# A helical minibinder against an HTH asnC-type domain-containing protein

One lysine stands out on the target surface considered here. It sits on a strand and is the only charged side chain in a site otherwise built from hydrophobic and neutral polar residues. The target is an HTH asnC-type domain-containing protein from Bacteroidota, and the binder is an 83-residue minibinder.

Target sequence: MENITEQELELLRILQKNSRFDISELTERLNISRTSVYDKIKKLENEGYITHYAALIDPKKVGLNFTVIVNVSLISQRYDYVEEFTKHVASLSEVVEGYVTAGIFDYVLKVVVKDPEAFNEFIAKKLSVVPNISKVQSTFVMSYIKQSTVLSF

Starting binder sequence: GLKEELRALLEEADRLIAIIEEMIKKIPGQEKAEAQTAELKAQVQEIWRKLDGANDEELKKMIYQSFVIIFDLKFIKAQLERQ

In silico complex, binder last:
């Protein structure tokens, strides 16, 4: 079984903040060679610690101005209802985050669309067609007080 | 303006609520739909009370609140229609 080292954890801490790193800075901070930095990054990628690289985009700059938190309850927690809902939601590009929750709702979805009309289309054509939903409760997101991808470890 | 837009949305919400309340009278066993409709109705009533005294920033918030209330009401109505 492979173990992750403290140096590899520190590399993850640095990369999660900015993956366009300066190799000279990393070699100095980690006290290892350039070759070792590249080898460790490749190991972290291959072992799934780093899943992919992506640019973070401001939704408003691309015309996505309407963000809604959609809470969903199913009629029951039957396995087939959960599997059907999960598969359906996973296919919806408007849903940028989705969670199975242990609360008064079964799911929490973050839906990002252009405007209220687009949200109405999403609800009417894509969400409401899923059988076995018992309740939907929507909350408009006015603004973010924090939005971070940085993990503390 | 913003007050005129908000009034139009609140009137639509009131119409939807009235439709849903009539549907619930005709379909027994709709306790969940009835409870959620009552919650949404209370929210609509609170927005009506705040409308005349609201500044532009408050009105913008209320407009978006009203959009999502209407969408939740439409979802309830659609579910009742499938009974």
């Amino acid at each position: 079984m492979e173990n992750i080292t403290e140096q590899e954890l520190e590399l993850l801490r640095i990369l999660q903040k900015n993956s366009r790193f300066d190799i000279s800075e990393l070699t100095e901070r980690l006290n290892i060679s350039r070759t070792s930095v590249y080898d460790k990054i490749k190991k972290l990628e291959n072992e799934g610690y780093i899943t992919h690289y992506a640019a973070l985009i401001d939704p408003k700059k691309v015309g996505l101005n309407f963000t809604v938190i959609v809470n969903v309850s199913l009629i029951s927690q039957r396995y087939d209802y959960v599997e059907e809902f999960t598969k359906h939601v996973a296919s919806l590009s408007e849903v940028v985050e989705g969670y199975v929750t242990a609360g008064i709702f079964d799911y929490v979805l973050k839906v990002v669309v252009k405007d209220p009309e687009a949200f109405n289309e999403f609800i009417a054509k894509k969400l409401s067609v899923v059988p076995n939903i018992s309740k939907v409760q929507s909350t408009f997101v006015m603004s973010y007080i924090k939005q971070s991808t940085v993990l503390s470890f | 303006g913003l007050k005129e837009e908000l009034r139009a949305l609140l009137e639509e919400a009131d119409r939807l609520i009235a439709i849903i309340e009539e549907m619930i009278k005709k379909i027994p066993g709709q306790e969940k739909a009835e409870a959620q409709t009552a919650e949404l109705k209370a929210q609509v009533q609170e927005i009506w009370r705040k409308l005349d005294g609201a500044n532009d920033e408050e009105l913008k918030k209320m407009i978006y609140q009203s959009f999502v209330i209407i969408f939740d009401l439409k979802f309830i109505k659609a579910q009742l229609e499938r009974q």

The binder's third helix supplies most of the interface, lying across the target's strands and a neighbouring helix, while its second helix reaches that lysine, target Lys135. Every structure and binding effect described here is predicted by computation rather than measured. Each mutant is compared with the baseline, meaning the best design so far, which at first is the starting binder.

## 1. Asp72His

Binder Asp72, on helix 3, lies against target Gln137 and Ser138 and hydrogen-bonds to the serine's backbone and side chain. With Asp72His in place, predicted binding falls sharply. The mutant cannot be placed on the target with confidence, so there are no new contacts to read. A bulkier, largely neutral ring may be a poor substitute for a compact carboxylate.

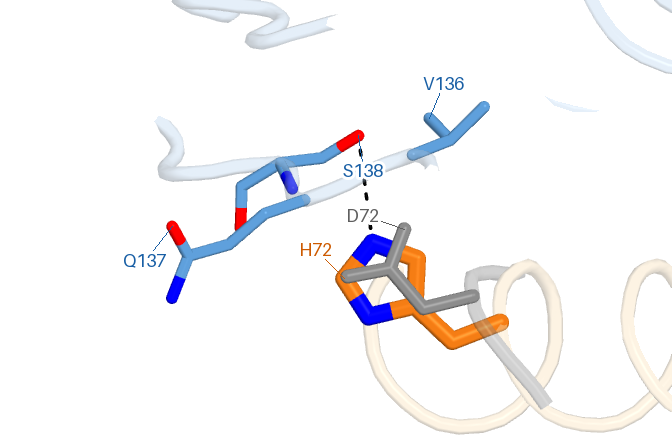
Asp72His, with the old side chain in gray, the new one in orange, and target Val136, Gln137 and Ser138 in blue. Throughout, dashed lines are the polar contacts of just the one model drawn; the text counts only contacts that most of the models share.

## 2. Phe71Leu

Binder Phe71, on helix 3, rests on Pro116, Phe119 and Asn120 of the target helix. The predicted effect of Phe71Leu on binding, judged against the baseline, is a reduction. Again no reliable bound arrangement emerges. Leucine may give up the ring's flat contact surface while remaining awkwardly bulky, but that is conjecture.

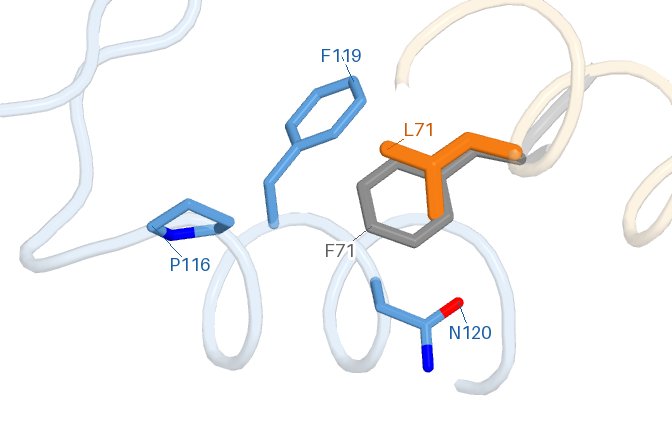
Phe71Leu beside target Pro116, Phe119 and Asn120.

## 3. Phe71Ala

The same binder ring, touching target Pro116, Phe119 and Asn120, is now cut back to a methyl group. If Phe71Ala is engineered into this binder, the target is expected to find it a much tighter partner. Alanine touches target Phe119 and Ile123, and binder Phe67 gains contact with target Phe66. A very small side chain probably lets helix 3 settle better against the target. This mutant becomes the baseline.

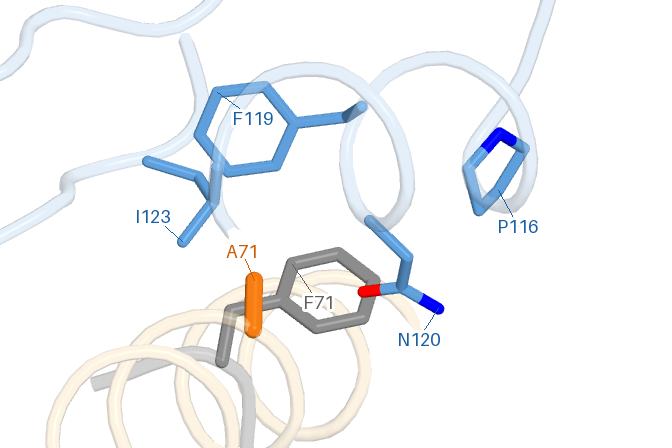
Phe71Ala with target Pro116, Phe119, Asn120 and Ile123.

## 4. Ala78Phe

Binder Ala78, late in helix 3, only grazes target Ala124 and Ser128. With Ala78Phe in place, modelled binding falls. The ring leans on target Ser128, but binder Arg82 loses its hydrogen bond to that serine and binder Phe75 loses target Leu127. The added bulk seems to buy its contact at the neighbours' expense.

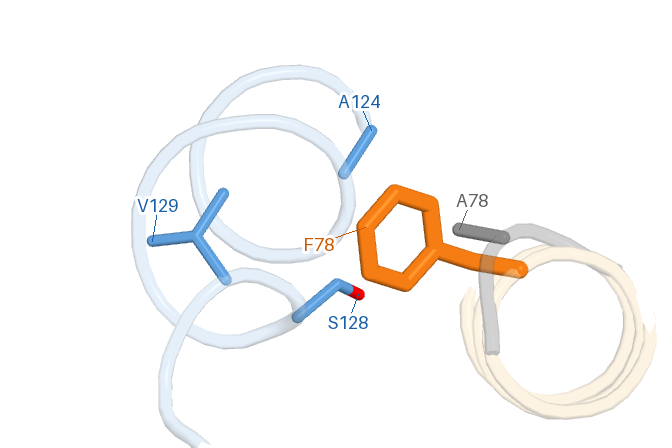
Ala78Phe near target Ala124, Ser128 and Val129.

## 5. Asp72Met

Methionine replaces binder Asp72, which touches target Gln137 and hydrogen-bonds to target Ser138. The computed effect on binding, relative to the baseline, is a large reduction. Methionine reaches further, adding target Phe119, Ile123 and Val136, but the hydrogen bonds to Ser138 disappear. Wider hydrophobic contact apparently cannot compensate for leaving the strand's polar groups without their partner.

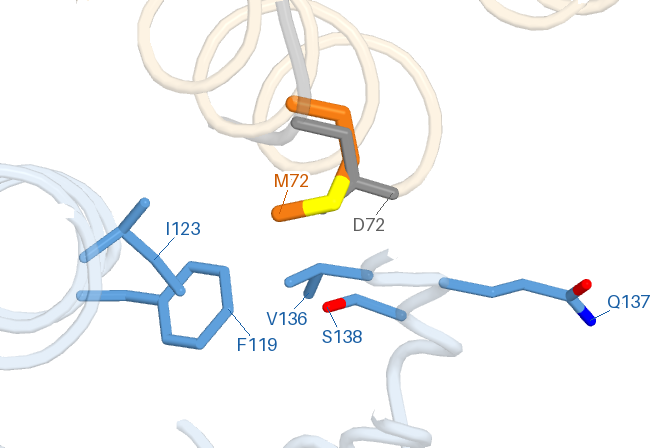
Asp72Met among target Phe119, Ile123, Val136, Gln137 and Ser138.

## 6. Phe75Tyr

In the baseline, binder Phe75 on helix 3 nestles among target Ile123, Leu127, Ser128, Ile133 and Val136. If Phe75Tyr is introduced, the target is predicted to find the binder a much looser partner. Tyrosine keeps these contacts except Leu127, and binder Gln79 loses its hydrogen bond to the backbone of target Ile133. The extra hydroxyl is probably hard to accommodate in this mostly hydrophobic pocket, since burying it means stripping away its water.

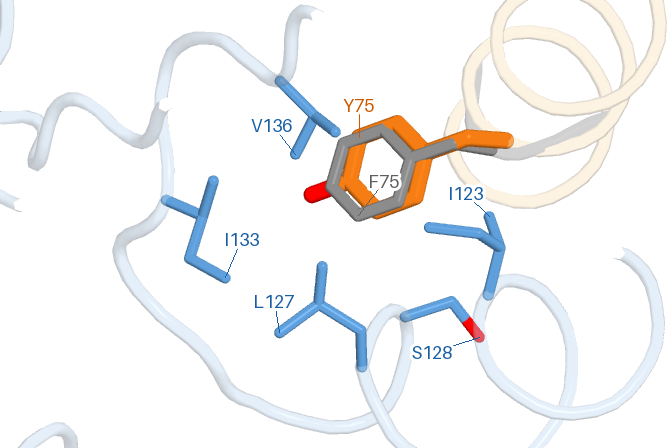
Phe75Tyr among target Ile123, Leu127, Ser128, Ile133 and Val136.

## 7. Tyr64Thr

Binder Tyr64, on helix 3, lies against the rings of target Phe66 and Phe140. With Tyr64Thr in place, predicted binding drops. Threonine still touches both rings, although binder Phe67 loses target Phe66 and binder Arg82 loses its hydrogen bond to target Ser128. A short, branched side chain likely covers this aromatic patch less fully, even with the same partners.

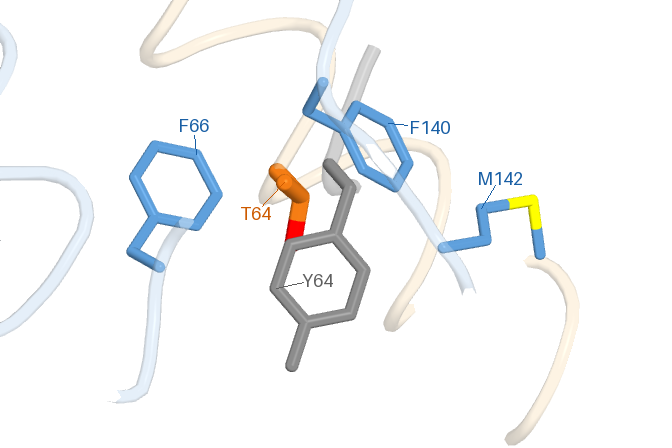
Tyr64Thr beside target Phe66, Phe140 and Met142.

## 8. Asp72His

Histidine again replaces binder Asp72, the partner of target Gln137 and Ser138, this time in a binder carrying Ala71. The modelled effect on binding, judged against the baseline, is a steep reduction. Histidine touches target Val136, Gln137 and Ser138 and even preserves the hydrogen bonds to the serine. However, binder Gln36 loses target Lys135, and binder Val68 loses target Val68 and Phe140. The ring may satisfy the strand only by displacing other parts of the interface.

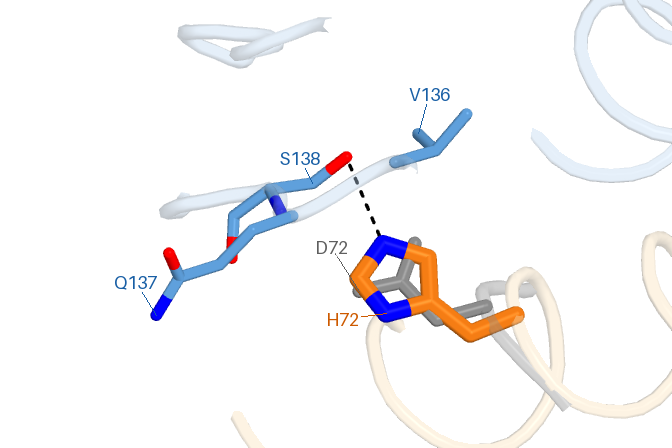
Asp72His against target Val136, Gln137 and Ser138.

## 9. Phe75Gln

Glutamine takes the place of binder Phe75 in the pocket between target Ile123, Leu127, Ser128, Ile133 and Val136. If this replacement is built in, the target is expected to find the binder a far looser partner. Of those target residues, only Ile123 and Val136 remain in contact. A flexible polar amide presumably fills the pocket poorly and gains little from burial.

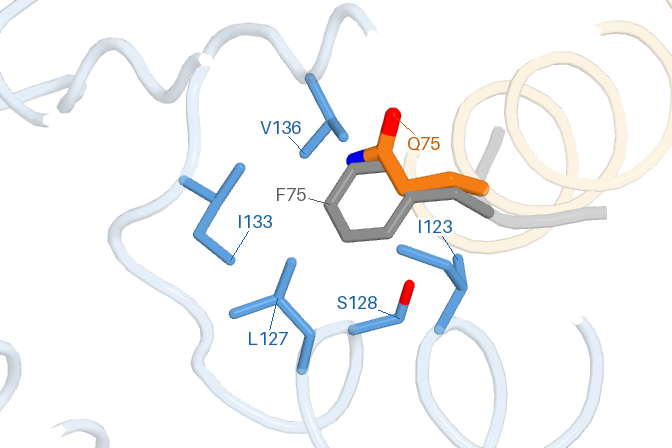
Phe75Gln with target Ile123, Leu127, Ser128, Ile133 and Val136.

## 10. Phe75Thr

Binder Phe75, which spans that pocket from target Ile123 to Val136, now becomes threonine. With Phe75Thr in place, computed binding falls steeply. Threonine reaches only target Ser128 and Val136, and the salt bridge between binder Glu39 and target Lys135 is lost. So distant a change suggests that the ring helps position the whole binder.

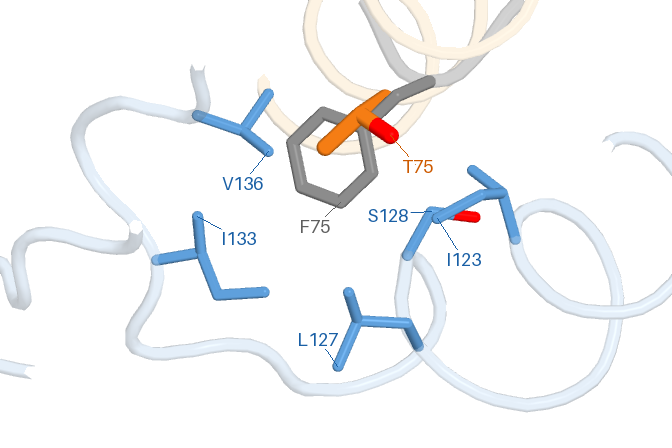
Phe75Thr alongside target Ile123, Leu127, Ser128, Ile133 and Val136.

## 11. Glu39Gly

Binder Glu39, on helix 2, pairs its negative charge with target Lys135. The predicted effect of Glu39Gly on binding, compared with the baseline, is a large reduction. Glycine makes no lasting contact with the target, and nearby binder Gln36 loses its hydrogen bond to the backbone of target Ser134. The missing salt bridge is the likeliest cause, and glycine's flexibility may also loosen the helix.

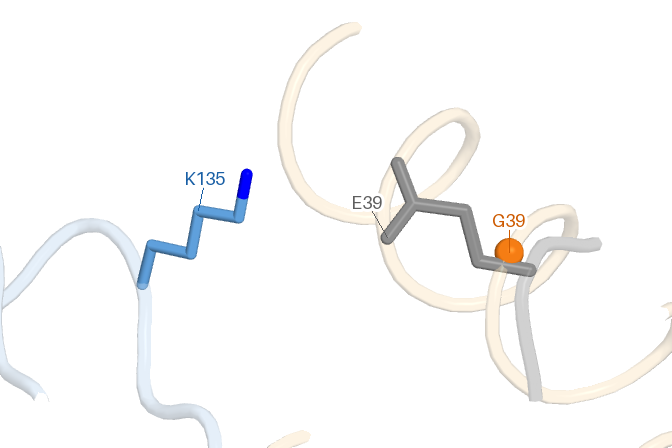
Glu39Gly opposite target Lys135.

## 12. Lys61Met

Binder Lys61, early in helix 3, touches Met142 in a target loop. If Lys61Met is engineered in, the target is predicted to find the binder a looser partner. Methionine keeps the same neighbour, so the local contacts do not explain the result. Farther along, binder Phe75 loses target Leu127 and binder Arg82 loses its hydrogen bond to target Ser128, which may reflect a shifted helix.

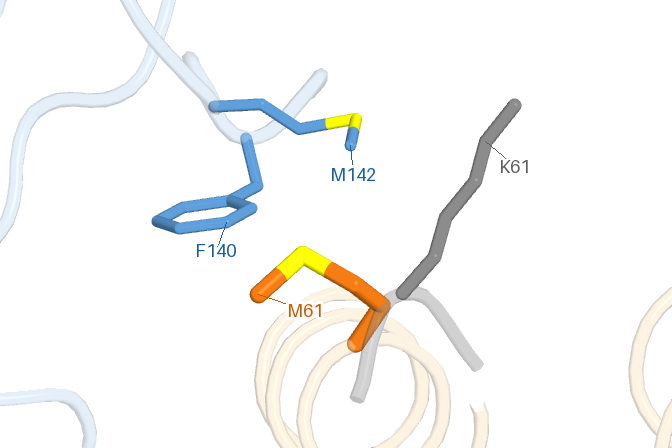
Lys61Met near target Phe140 and Met142.

## 13. Glu39Tyr

Tyrosine replaces binder Glu39, the salt-bridge partner of target Lys135. With Glu39Tyr in place, modelled binding drops sharply. The ring rests on target Gln137 instead, and the charge pair is gone. Since a large neutral residue and a tiny one both fare badly here, the negative charge is probably what matters.

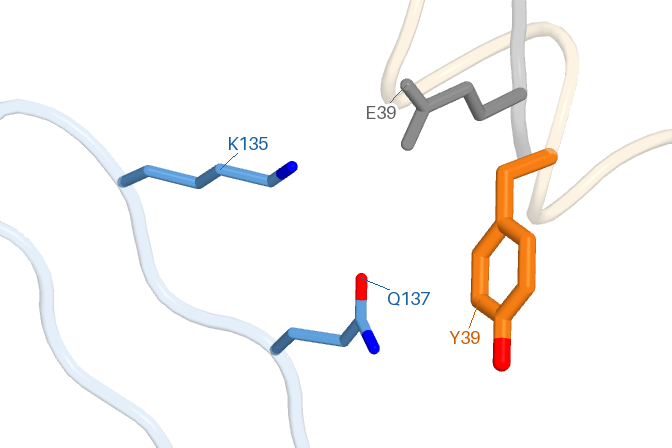
Glu39Tyr with target Lys135 and Gln137.

## 14. Asp72Glu

This replacement lengthens binder Asp72 by one methylene, keeping the carboxylate that hydrogen-bonds to target Ser138. Its computed effect on binding, judged against the baseline, is a large reduction. Glutamate touches target Gln137 and still bonds to the Ser138 backbone, but loses the bond to the serine's side chain. Together with histidine and methionine, it suggests that this position needs both a short reach and the right polar group.

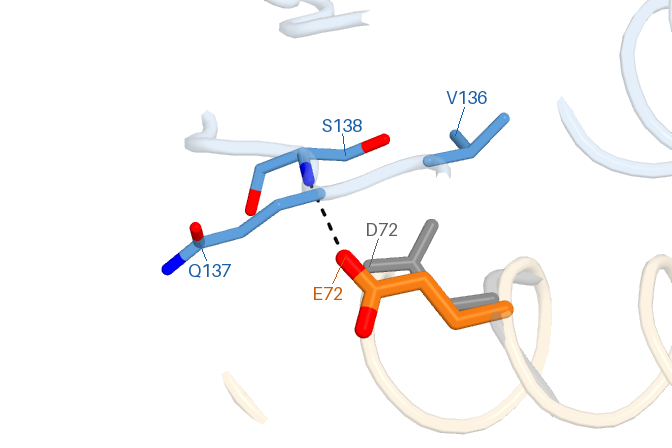
Asp72Glu beside target Val136, Gln137 and Ser138.

## 15. Gln36Asn

In the baseline, binder Gln36 on helix 2 hydrogen-bonds to the backbone of target Ser134 and lies against target Lys135. If Gln36Asn is introduced, the target is expected to find the binder a tighter partner. Asparagine makes the same contacts, so they do not account for the gain. Possibly the shorter amide gives up less freedom of movement on forming the bond. The new baseline carries Gln36Asn+Phe71Ala.

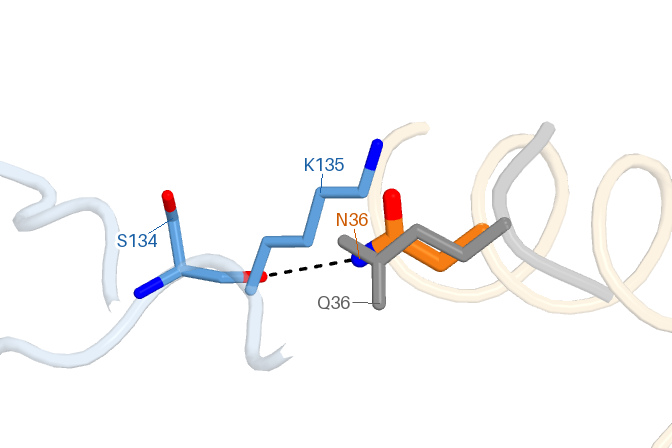
Gln36Asn beside target Ser134 and Lys135.

## 16. Asn36Leu

Leucine, similar in shape but nonpolar, replaces binder Asn36, which bonds to the backbone of target Ser134 and touches target Lys135. With Asn36Leu in place, predicted binding falls a long way. Leucine retains the lysine contact, but its side chain cannot form the hydrogen bond. Both amides tried here make that bond, so it is probably this position's main contribution.

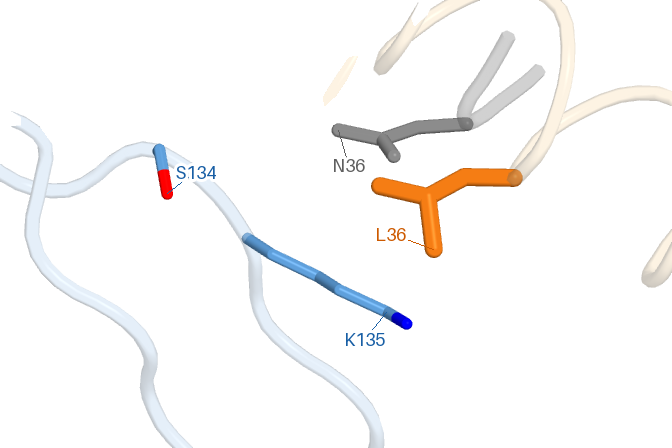
Asn36Leu against target Ser134 and Lys135.

## 17. Ala71Tyr

Binder Ala71 touches target Phe119 in the current baseline. The modelled effect of Ala71Tyr on binding is a large reduction. Tyrosine contacts target Phe66, Phe119 and Asn120, but binder Tyr64 and Phe67 both lose target Phe66, and Phe67 also loses target Pro116. The ring seems to wedge its neighbours away, consistent with the gain on removing phenylalanine here.

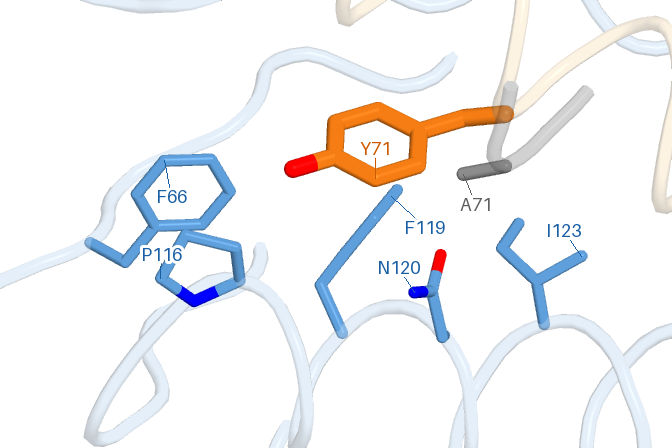
Ala71Tyr among target Phe66, Pro116, Phe119, Asn120 and Ile123.

## 18. Val68Gly

Binder Val68, in the middle of helix 3, presses against target Phe66, Ser138, Phe140 and the target's own Val68. If Val68Gly is engineered into the binder, the target is predicted to find it a tighter partner. Glycine only brushes target Ser138 and Phe140, but binder Tyr64 gains target Val141 and Met142, and binder Phe67 trades target Phe66 for Phe140. Removing the side chain may let the helix lie closer, outweighing glycine's usual cost to helix stability. This replacement joins the baseline.

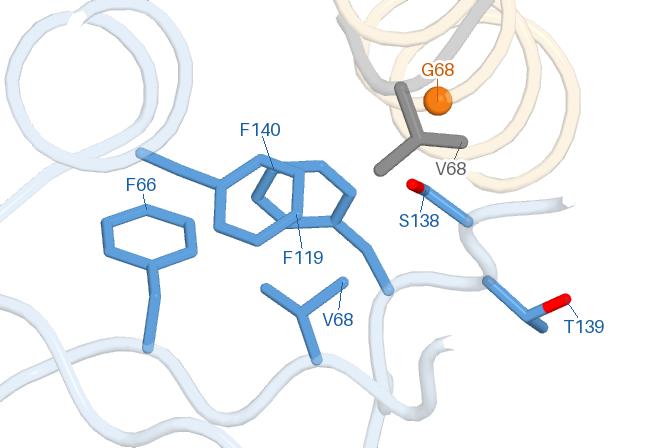
Binder Val68Gly with target Phe66, Val68, Phe119, Ser138, Thr139 and Phe140.

## 19. Ala71Gly

Binder Ala71 now rests on target Phe119 and Ile123. With Ala71Gly in place, computed binding stays about level. Glycine makes only glancing contact with target Phe119, Asn120 and Ile123. Being very small appears to matter more here than anything the methyl group touches. The baseline keeps alanine.

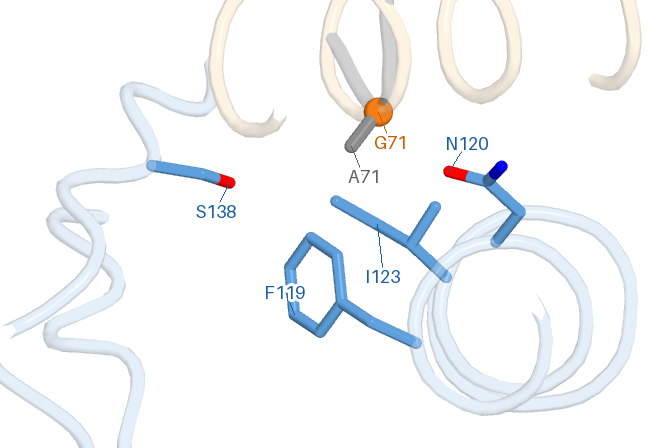
Ala71Gly near target Phe119, Asn120, Ile123 and Ser138.

## What this target wants from a binder

The best design overall is Gln36Asn+Val68Gly+Phe71Ala. It is predicted to bind far better than the starting binder, and its interface is modelled with confidence.

Final binder sequence: GLKEELRALLEEADRLIAIIEEMIKKIPGQEKAEANTAELKAQVQEIWRKLDGANDEELKKMIYQSFGIIADLKFIKAQLERQ

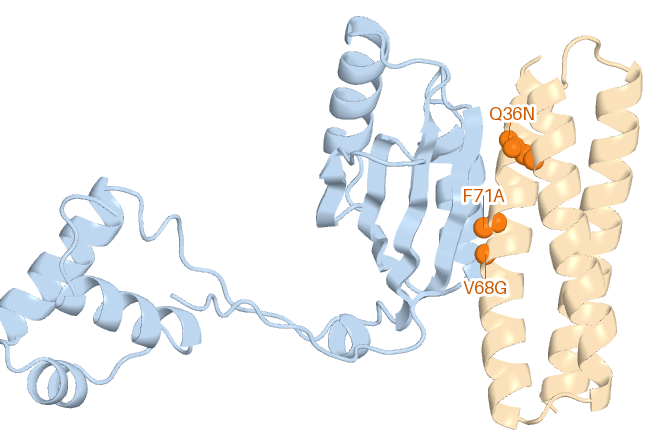
The whole final complex, with the target in pale blue, the binder in pale orange, and the side chains that differ from the start as orange spheres.

The predictions favor a hydrophobic anchor beside a precisely placed polar one. Binder Phe75 fills the pocket lined by target Ile123, Leu127, Ile133 and Val136, where tyrosine, glutamine and threonine all do far worse. Binder Asp72 hydrogen-bonds to target Ser138, and neither a longer acid, histidine nor methionine substitutes for it. On helix 2, the predictions favor a negative charge at binder position 39 for target Lys135, and an amide at position 36, preferably asparagine, for the backbone of target Ser134.

Where helix 3 passes over target Phe119 and Phe140, the predictions favor very small binder residues: glycine at 68, and alanine or glycine at 71. Nearby, they favor keeping the ring of binder Tyr64 on the target's aromatic patch, and lysine over methionine at binder position 61. The things to avoid in the binder are bulk at 71 or 78, polarity at 75, extra length at 72, and loss of the polar pairings at 36 and 39. A larger side chain that touches more of this target can still lower predicted binding, so each replacement is best judged by what happens across the whole interface.